# Reading an antibody–thioredoxin interface, variant by variant

The target is thioredoxin from an Oscillospiraceae bacterium, a member of a family of small redox proteins. The binder is an antibody Fv, a heavy-chain and a light-chain variable domain, each numbered sequentially from its first residue.

Target sequence: MTELTQKNYHAEVENSGIPVLIEFSANPTLPAELTEKYQDQCKFCRVDVSKQALFAKKFELVHLPTSILLHDGKIVQRISGKRSDAQWKKILNLD

Starting Fv: VH: QVQLVQSGAEVKKPGASVKVSCKASGYTFTDYFMHWVRQAPGQRLEWMGWIFPALGVTRYSQKFQDRVTITRDTSTTTAYMELSSLRSEDTAVYYCALSYFSPDNELKSIWGQGTMVTVSS VL: DIVMTQSPDSLAVSLGERATINCKSSQSLQQLNTDESLLAWYQQKPGQPPNLLIYWGSTRASGVPDRFSGSGSGTDFTLTISSLQAEDVAVYYCHQTYLTPLTFGGGTKVEIK

This is the structural model for those sequences.
């Protein structure tokens, strides 16, 4: 799972050929099994907002944790709160 | 116990500024958005903006962007909202507010007690 | 901006009877592929800050009596108080956290008939 900063955002998110899910949190909540198993279908990233707070402004966040799904650099969905592995599979249409 | 305690009521003349404080306790101040919301008498609640205290990053409602400044002091765990060029329509109760998801994934919503600001000639 | 429209503006209900408050948003608040919307309901009594009742459209906040329920999705939402109690006299607001600026409904005053 890739940690995003101002330096790598363009390469990791905007140049991604697959959907990108970004978790915004102080402490990661994405299940490790999910991120490992489905990495070919979705790029899983995280932002530590306490270190990268300008992303909170860019993505118009209002509380944490929040996850943002992007396709081709464009926001497709916002998910508030934590989710289980099964819930993420449903949200992301994974099998 | 998470608590937000605001400064006392203010009476101001048109054209002045007001600075309302919000002392936070019972949680890690730098890790959560602090929102400011006002309510004029008999009217709906109106969001003014937020601060993320770790780096002092803010986002303002466009309505207030030219007149509002939200700041914080991490050493005293206190947020501040300053509104300049006051008008009579700025008479309202001003709230600081915090929302976060607990470890059990329950949304918690904590509000300060409110600060009445009266703007009169 | 997302406009939140509540109805009715005021409501009088007998003790023990059902109170129903409607809220409509100018655009969808739904989190895609979920049953959840970024819509909350707040209760406010005179001289007090708002108190959270419902979030995600239908999830009851901790400590809120089960007579309070939220329903609806997308753009149309309902708060129901199944058996009105004396302590439920208040103004109720819907609130969206989907986009900034965050916006509130105009409120519904609930009184005992």

The site on thioredoxin combines a greasy patch (A53, L54, A56, L61, V62, L64, P65) with an edge of exposed backbone (Q77 to K82). Charged target residues surround them: K57, R78, K82 and R83 are basic, E60 acidic. In the starting model the heavy chain covers the greasy patch and reaches K82, while the light chain lies along the strand from Q77 to S80 and touches E60 and I91.

Everything below is a forecast: the structures were modelled, and the changes in binding were calculated, not observed at the bench. Each variant is compared with the baseline, the best design up to that point.

## 1. Heavy-chain L55S and S99T

L55, in CDR-H2, rested against the target's A53. S99, in CDR-H3, only grazed the target's H63. The variant made the first smaller and polar, and gave the second an extra methyl group.

Predicted affinity rose, and this variant became the baseline. S55 nearly lost touch with A53, while T99 settled against H63. Nearby, heavy-chain D31 gained contact with the target's A26 and N27. The added methyl may explain the contact with H63, but the two changes came together and cannot be credited separately.

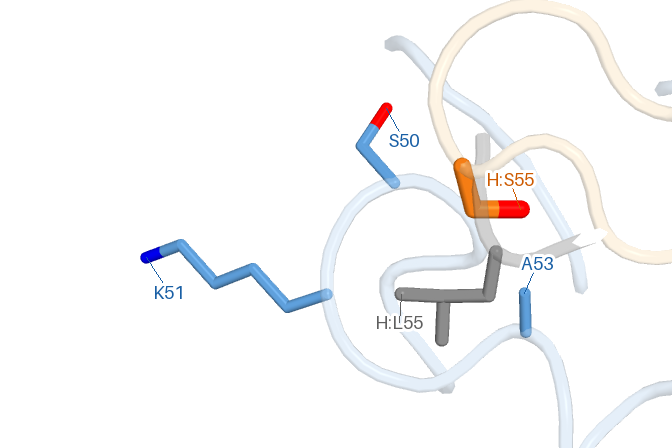
Heavy-chain L55S near the target's S50, K51 and A53, with the old side chain in gray, the new one in orange and the target's residues in blue. Here and below, any dashes link polar atoms that lie close in one sampled model; the text goes by what most predictions agree on, which may be fewer bonds.

## 2. Heavy-chain Y32A, A54R and T99S, with light-chain L99T

Y32 (CDR-H1) and A54 (CDR-H2) had only marginal contact, with the target's L64 and S50 respectively. Heavy-chain T99 lay against the target's H63, and its change restored the original serine. Light-chain L99, in CDR-L3, covered the target's R78.

The calculation favored this variant, which replaced the baseline. R54 now rested on S50, probably because arginine is much longer than alanine. A32 touched nothing, S99 slipped back to a graze, and light-chain T99 sat only at the margin of E60, V62 and R78. Which of the four changes helped is unknown.

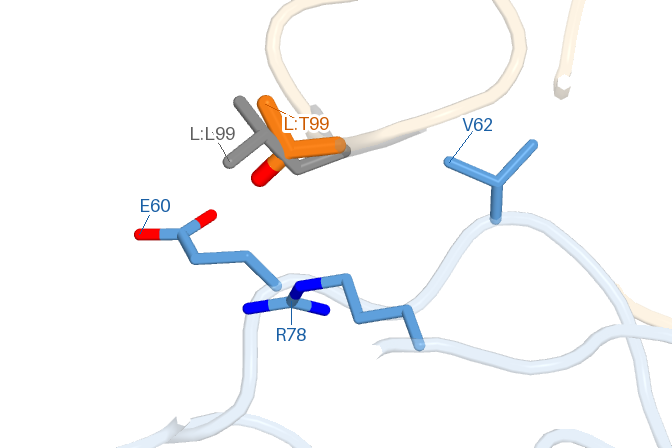
Light-chain L99T near the target's E60, V62 and R78.

## 3. Heavy-chain F33H and F101L, with light-chain L32N and T100H

F33 (CDR-H1) covered the target's L61, V62, H63 and L64, and F101 (CDR-H3) spanned H63, P65, S80 and G81. In the light chain, L32 (CDR-L1) met Q77 through a backbone hydrogen bond and side-chain contact, while T100 (CDR-L3) was hydrogen-bonded to E60.

Predicted affinity fell sharply, so the baseline stayed. H33 hydrogen-bonded to the backbone of V62 but otherwise kept only L64; L101 kept only G81. N32 lost its backbone bond, and H100 moved from E60 to V62. The loss of two large aromatic surfaces over a greasy patch is a plausible cause, though four changes were made at once.

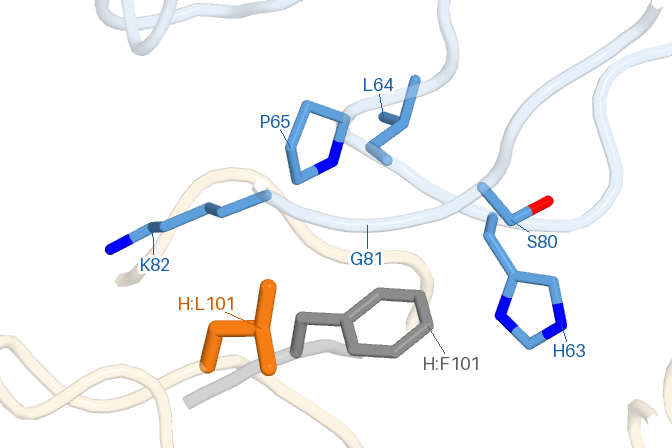
Heavy-chain F101L near the target's H63, L64, P65, S80, G81 and K82.

## 4. Heavy-chain D31P, F33W and F52L, with light-chain T100R

In the baseline, D31 (CDR-H1) touched the target's A26, and F33 covered L61 through L64. F52, in CDR-H2, lay against V49, S50 and L64, and light-chain T100 bonded to E60. The variant put a rigid proline, a larger aromatic, a smaller aliphatic and a positive charge at these positions.

It was computed to be strongly unfavorable and was set aside. The model did not settle on a trustworthy placement of the binder, so there are no new contacts to interpret and no basis for blaming any one change.

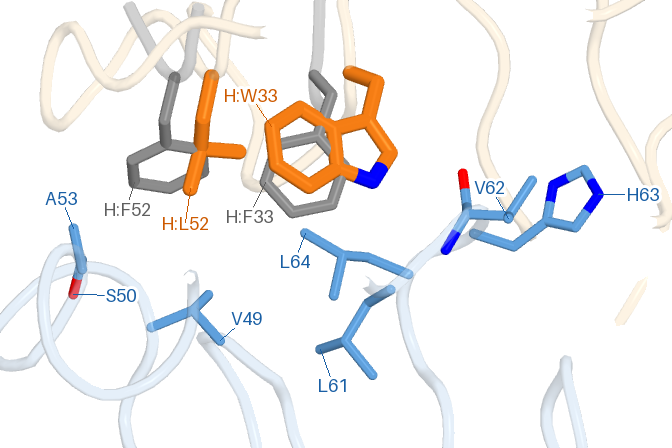
Heavy-chain F33W and F52L near the target's V49, S50, A53, L61, V62, H63 and L64.

## 5. Heavy-chain N105G

N105, in CDR-H3, used its side chain to hydrogen-bond to the backbone of the target's K82, and also rested against that residue. Glycine has no side chain with which to do either.

The calculation disfavored the change, and the baseline was kept. G105 had no lasting contact with the target. Heavy-chain F101 also lost its contacts with H63 and S80, and light-chain Q31 its contact with I79. Because this was a single change, the loss can be traced to N105, most likely to its missing polar side chain.

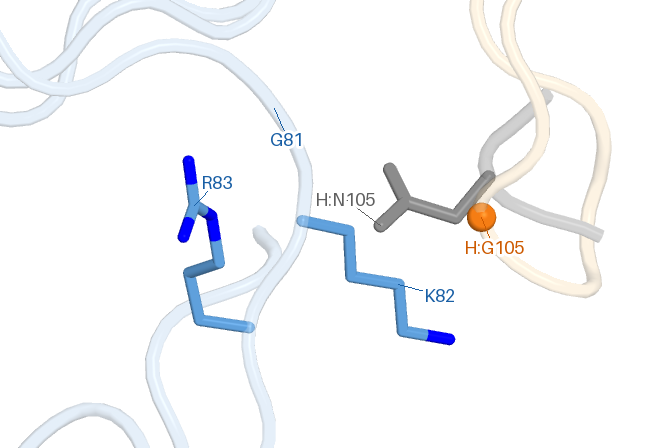
Heavy-chain N105G near the target's G81, K82 and R83.

## 6. Heavy-chain R59N

R59, in CDR-H2, formed a salt bridge with the target's E60 and lay along K57. Asparagine is shorter and uncharged.

Predicted affinity rose, and N59 entered the baseline. The salt bridge was gone, but N59 still touched K57, and heavy-chain F33 and W50 both gained contact with A56. One plausible reading is that relieving the crowding of arginine's positive charge against K57 outweighed the lost pairing with E60.

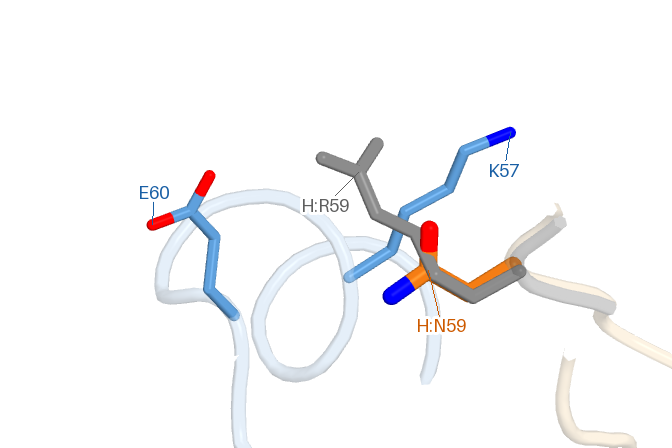
Heavy-chain R59N near the target's K57 and E60.

## 7. Light-chain T99Q

T99, in CDR-L3, now hydrogen-bonded to the target's E60 through its side chain. Glutamine is longer but also polar and uncharged.

The change was computed to be neutral, and the baseline stood. Q99 only skimmed E60, V62 and R78, without the hydrogen bond. That bond was probably worth little in the calculation.

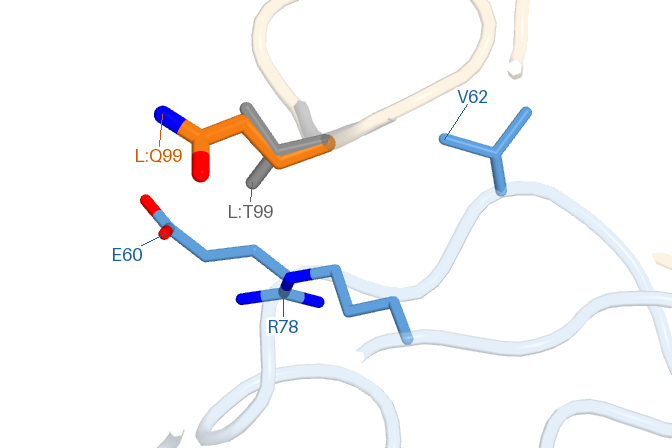
Light-chain T99Q near the target's E60, V62 and R78.

## 8. Heavy-chain F52L

F52, in CDR-H2, lay against four target residues: V49, S50, A53 and L64. Leucine is also hydrophobic, but smaller and without the ring.

Predicted affinity held level, so F52 was retained. L52 kept only A53, while heavy-chain H35 lost its bond to the backbone of V62 and R54 its contact with S50. Those losses would suggest a penalty, and the contacts do not explain why none was predicted.

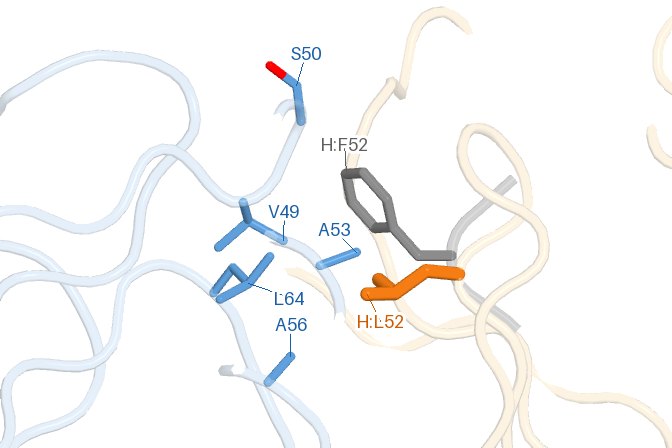
Heavy-chain F52L near the target's V49, S50, A53, A56 and L64.

## 9. Heavy-chain H35I

H35, in CDR-H1, hydrogen-bonded through its side chain to the backbone of the target's V62. Isoleucine cannot make that bond.

The calculation saw no real difference, and the baseline was unchanged. I35 had no lasting contact with the target, and heavy-chain F52 lost its contact with S50. The bond to V62 apparently contributed little on balance.

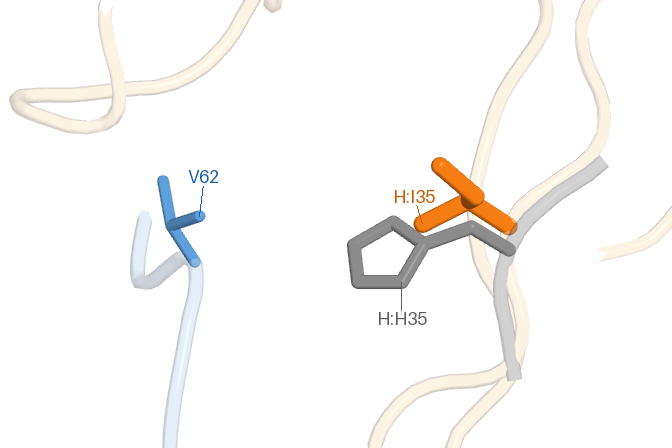
Heavy-chain H35I near the target's V62.

## 10. Heavy-chain T58I

T58, in CDR-H2, met the target's K57 through a backbone hydrogen bond; its side chain made no recorded contact. The change replaced a polar side chain with a greasy one.

Predicted affinity was essentially the same, and T58 stayed. The backbone bond survived, although F52 lost its contact with L64. With the side chain away from the target, its identity probably mattered little.

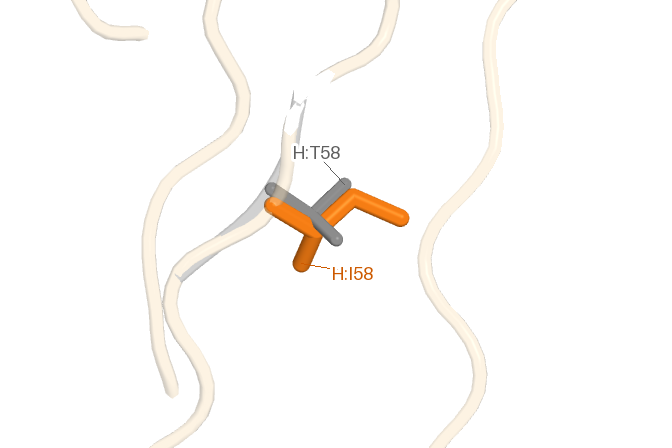
Heavy-chain T58I, with no target residue close enough to be drawn.

## 11. Heavy-chain S102K, with light-chain L32I

S102, in CDR-H3, grazed the target's K82. Light-chain L32, in CDR-L1, held Q77 through a backbone hydrogen bond and side-chain contact.

Together the changes were computed to be neutral, and neither was adopted. K102 lost its touch on K82, as might be expected of two positive charges. I32 kept both of its interactions, and light-chain Q31 and N33 gained hydrogen bonds to R83 and N93. Small opposing effects could be hidden in the total.

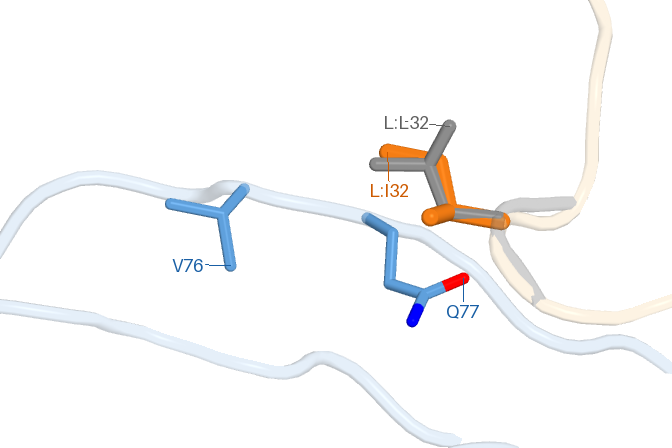
Light-chain L32I near the target's V76 and Q77.

## 12. Heavy-chain T58G

This variant returned to T58 and its backbone hydrogen bond to the target's K57, this time removing the side chain altogether.

Neither favored nor disfavored by the calculation, it left the baseline in place. G58 made the same backbone bond, which fits the idea that the side chain contributes little here.

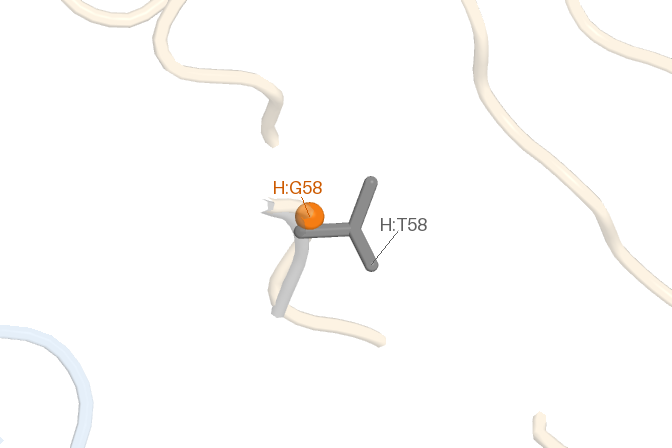
Heavy-chain T58G, with no target residue close enough to be drawn.

## 13. Heavy-chain V57F and N59R

V57, in CDR-H2, nestled against the target's A53 and L54, and N59 touched K57. The variant placed a bulky aromatic at the first position and brought back the original arginine at the second.

It was computed to be strongly unfavorable, and the baseline stood. R59 regained its salt bridge with E60, but F57 kept only A53, and heavy-chain F33 and W50 lost contact with A56 and K57 respectively. The larger ring may have crowded its neighbors, though the arginine could share the blame.

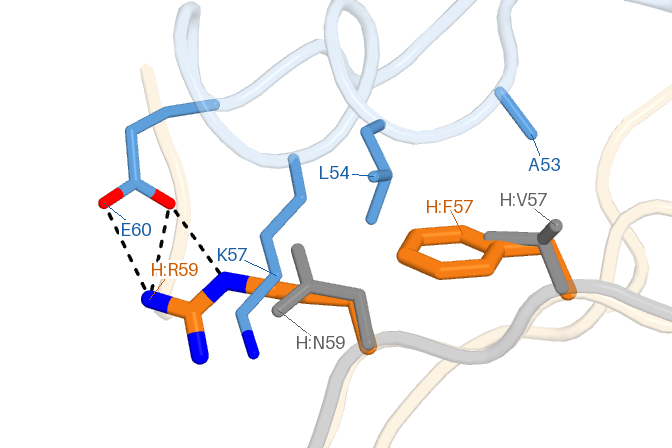
Heavy-chain V57F and N59R near the target's A53, L54, K57 and E60.

## 14. Heavy-chain V57L, with light-chain T100H

V57 again faced the target's A53 and L54. Light-chain T100, in CDR-L3, lay against E60 and shared a backbone-to-backbone hydrogen bond with it.

Predicted affinity fell, and both original residues were kept. L57 held A53 and L54, while H100 added side-chain bonds to the backbone of E60 and L61. Meanwhile, heavy-chain T58 lost its backbone bond to K57. The new bonds evidently did not compensate, but the contacts do not show which change did the harm.

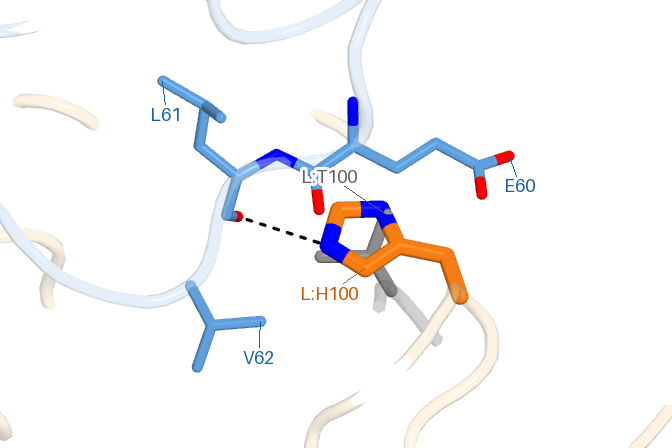
Light-chain T100H near the target's E60, L61 and V62.

## 15. Heavy-chain T58Q

Here T58, bonded to the target's K57 through its backbone, gave way to a longer polar residue.

Predicted affinity did not move, and the baseline was retained. Q58 preserved the backbone bond and added no contact, again consistent with a side chain that plays little part.

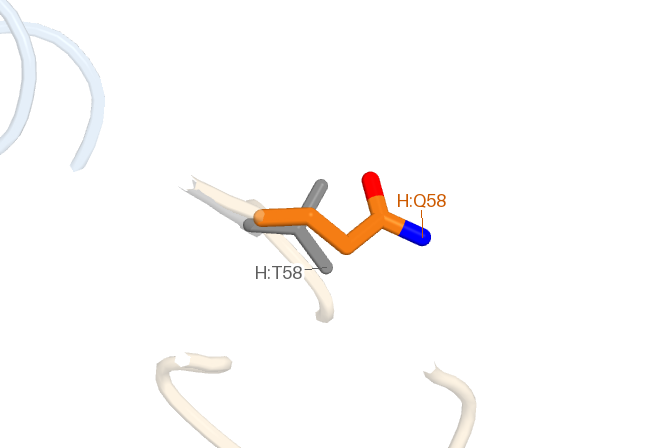
Heavy-chain T58Q, with no target residue close enough to be drawn.

## 16. Heavy-chain V57F, with light-chain Q31Y

V57 sat on the target's A53 and L54. Light-chain Q31, in CDR-L1, touched I79 and hydrogen-bonded through its side chain to the backbone of S80. Both positions received large aromatics.

The calculation strongly disfavored the pair, and the baseline stayed. Y31 actually gained contacts, reaching Q77 and R78 and bonding to the side chain of S80 as well. F57 touched A53, L54 and K57, but F33 lost A56, W50 lost K57, and T58 lost its backbone bond. The bulk of F57 may have disturbed these neighbors, although Y31 cannot be cleared.

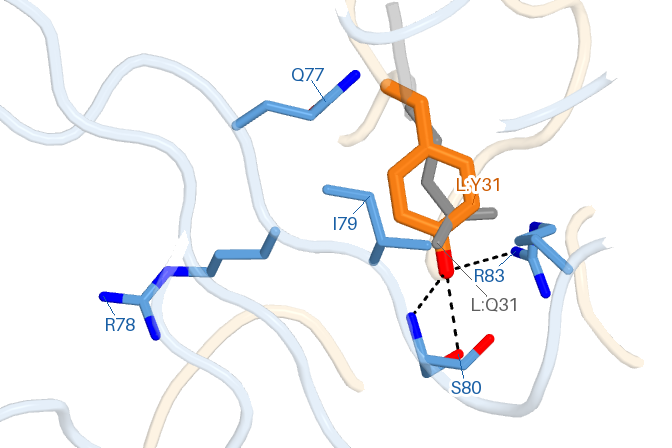
Light-chain Q31Y near the target's Q77, R78, I79, S80 and R83.

## 17. Heavy-chain N105D, with light-chain L32F, L38H and T100R

N105 bonded to the backbone of the target's K82, L32 held Q77, L38 (CDR-L1) covered R78, and T100 bonded to E60 through its backbone.

Predicted affinity dropped steeply, and none of the changes was kept. D105 still touched K82 but lost the hydrogen bond. F32 kept only its backbone bond, and R100 kept contact with E60 without the backbone bond. H38 gained a bond to the backbone of R78. Heavy-chain P103 also lost its backbone bond to K82. Weaker anchoring at K82 and E60 may have contributed, but four changes cannot be untangled.

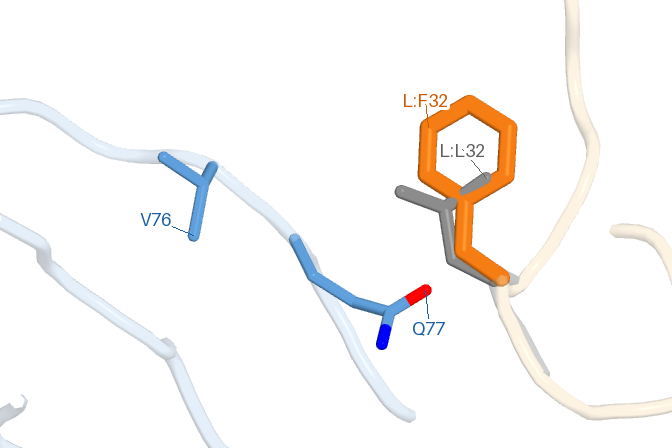
Light-chain L32F near the target's V76 and Q77.

## 18. Light-chain T99I

T99 hydrogen-bonded to the target's E60. Isoleucine is similar in shape but cannot make that bond.

The change was computed to be neutral, so T99 remained. I99 lay against E60 and R78 instead. As with glutamine, losing the bond carried no clear predicted cost.

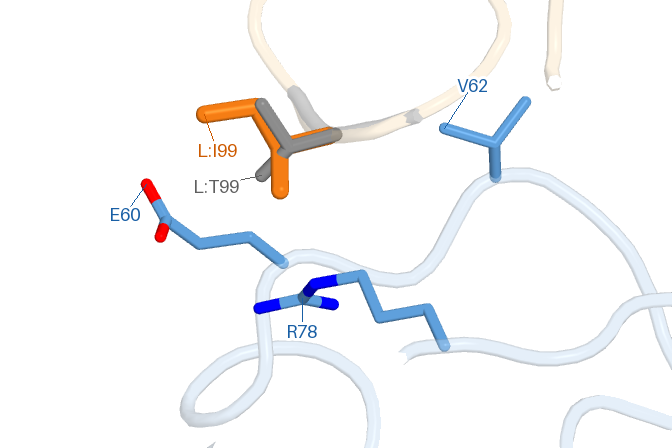
Light-chain T99I near the target's E60, V62 and R78.

## The final design

The best design was the variant that introduced R59N. Relative to the start, it carries heavy-chain Y32A, A54R, L55S and R59N, and light-chain L99T. Its predicted affinity is far higher than that of the starting Fv, and its modelled interface is confident.

Final Fv: VH: QVQLVQSGAEVKKPGASVKVSCKASGYTFTDAFMHWVRQAPGQRLEWMGWIFPRSGVTNYSQKFQDRVTITRDTSTTTAYMELSSLRSEDTAVYYCALSYFSPDNELKSIWGQGTMVTVSS VL: DIVMTQSPDSLAVSLGERATINCKSSQSLQQLNTDESLLAWYQQKPGQPPNLLIYWGSTRASGVPDRFSGSGSGTDFTLTISSLQAEDVAVYYCHQTYTTPLTFGGGTKVEIK

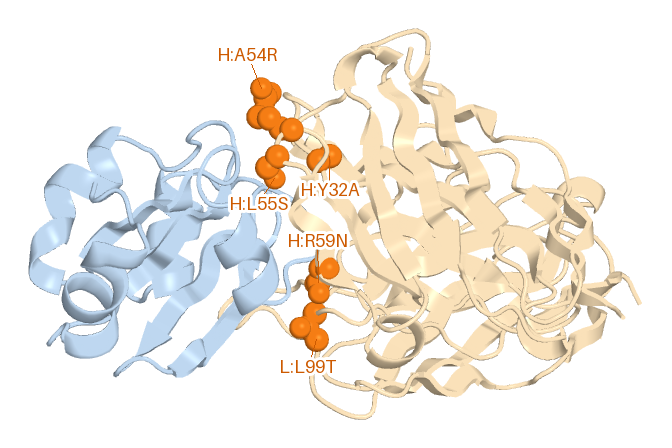
The whole final complex, with the target in pale blue, the binder in pale orange and the side chains that differ from the start as orange spheres.

## What this target wants from a binder

The predictions favor a heavy chain that covers the target's greasy patch with well-fitted hydrophobic groups. F33 and F101 supply broad aromatic contact, and replacing them appeared only in variants with steep predicted losses, always alongside other changes. At heavy-chain position 57, compact valine looks preferable: leucine and phenylalanine both accompanied losses, though never alone.

At the exposed backbone of K82, the clearest need is a polar side chain that can hydrogen-bond, as N105 does. Glycine there was unfavorable on its own. Near E60, light-chain T100 offers a small side chain and a backbone bond; histidine and arginine appeared only in losing combinations, so caution is sensible but the cause is unproven.

Charge pairing deserves restraint. Exchanging R59 for asparagine was favorable by itself, despite the lost salt bridge with E60. Light-chain E36 does pair with R83 in the model, but it was never tested, nor were the contacts of heavy-chain W50 and light-chain W56.

Other positions seem forgiving. Heavy-chain position 58 accepted isoleucine, glycine and glutamine, while H35I, F52L and light-chain T99Q and T99I were each neutral alone. The predictions therefore favor protecting N105 and the snug fit around V57, avoiding added bulk there, and not assuming that every extra contact or hydrogen bond improves binding.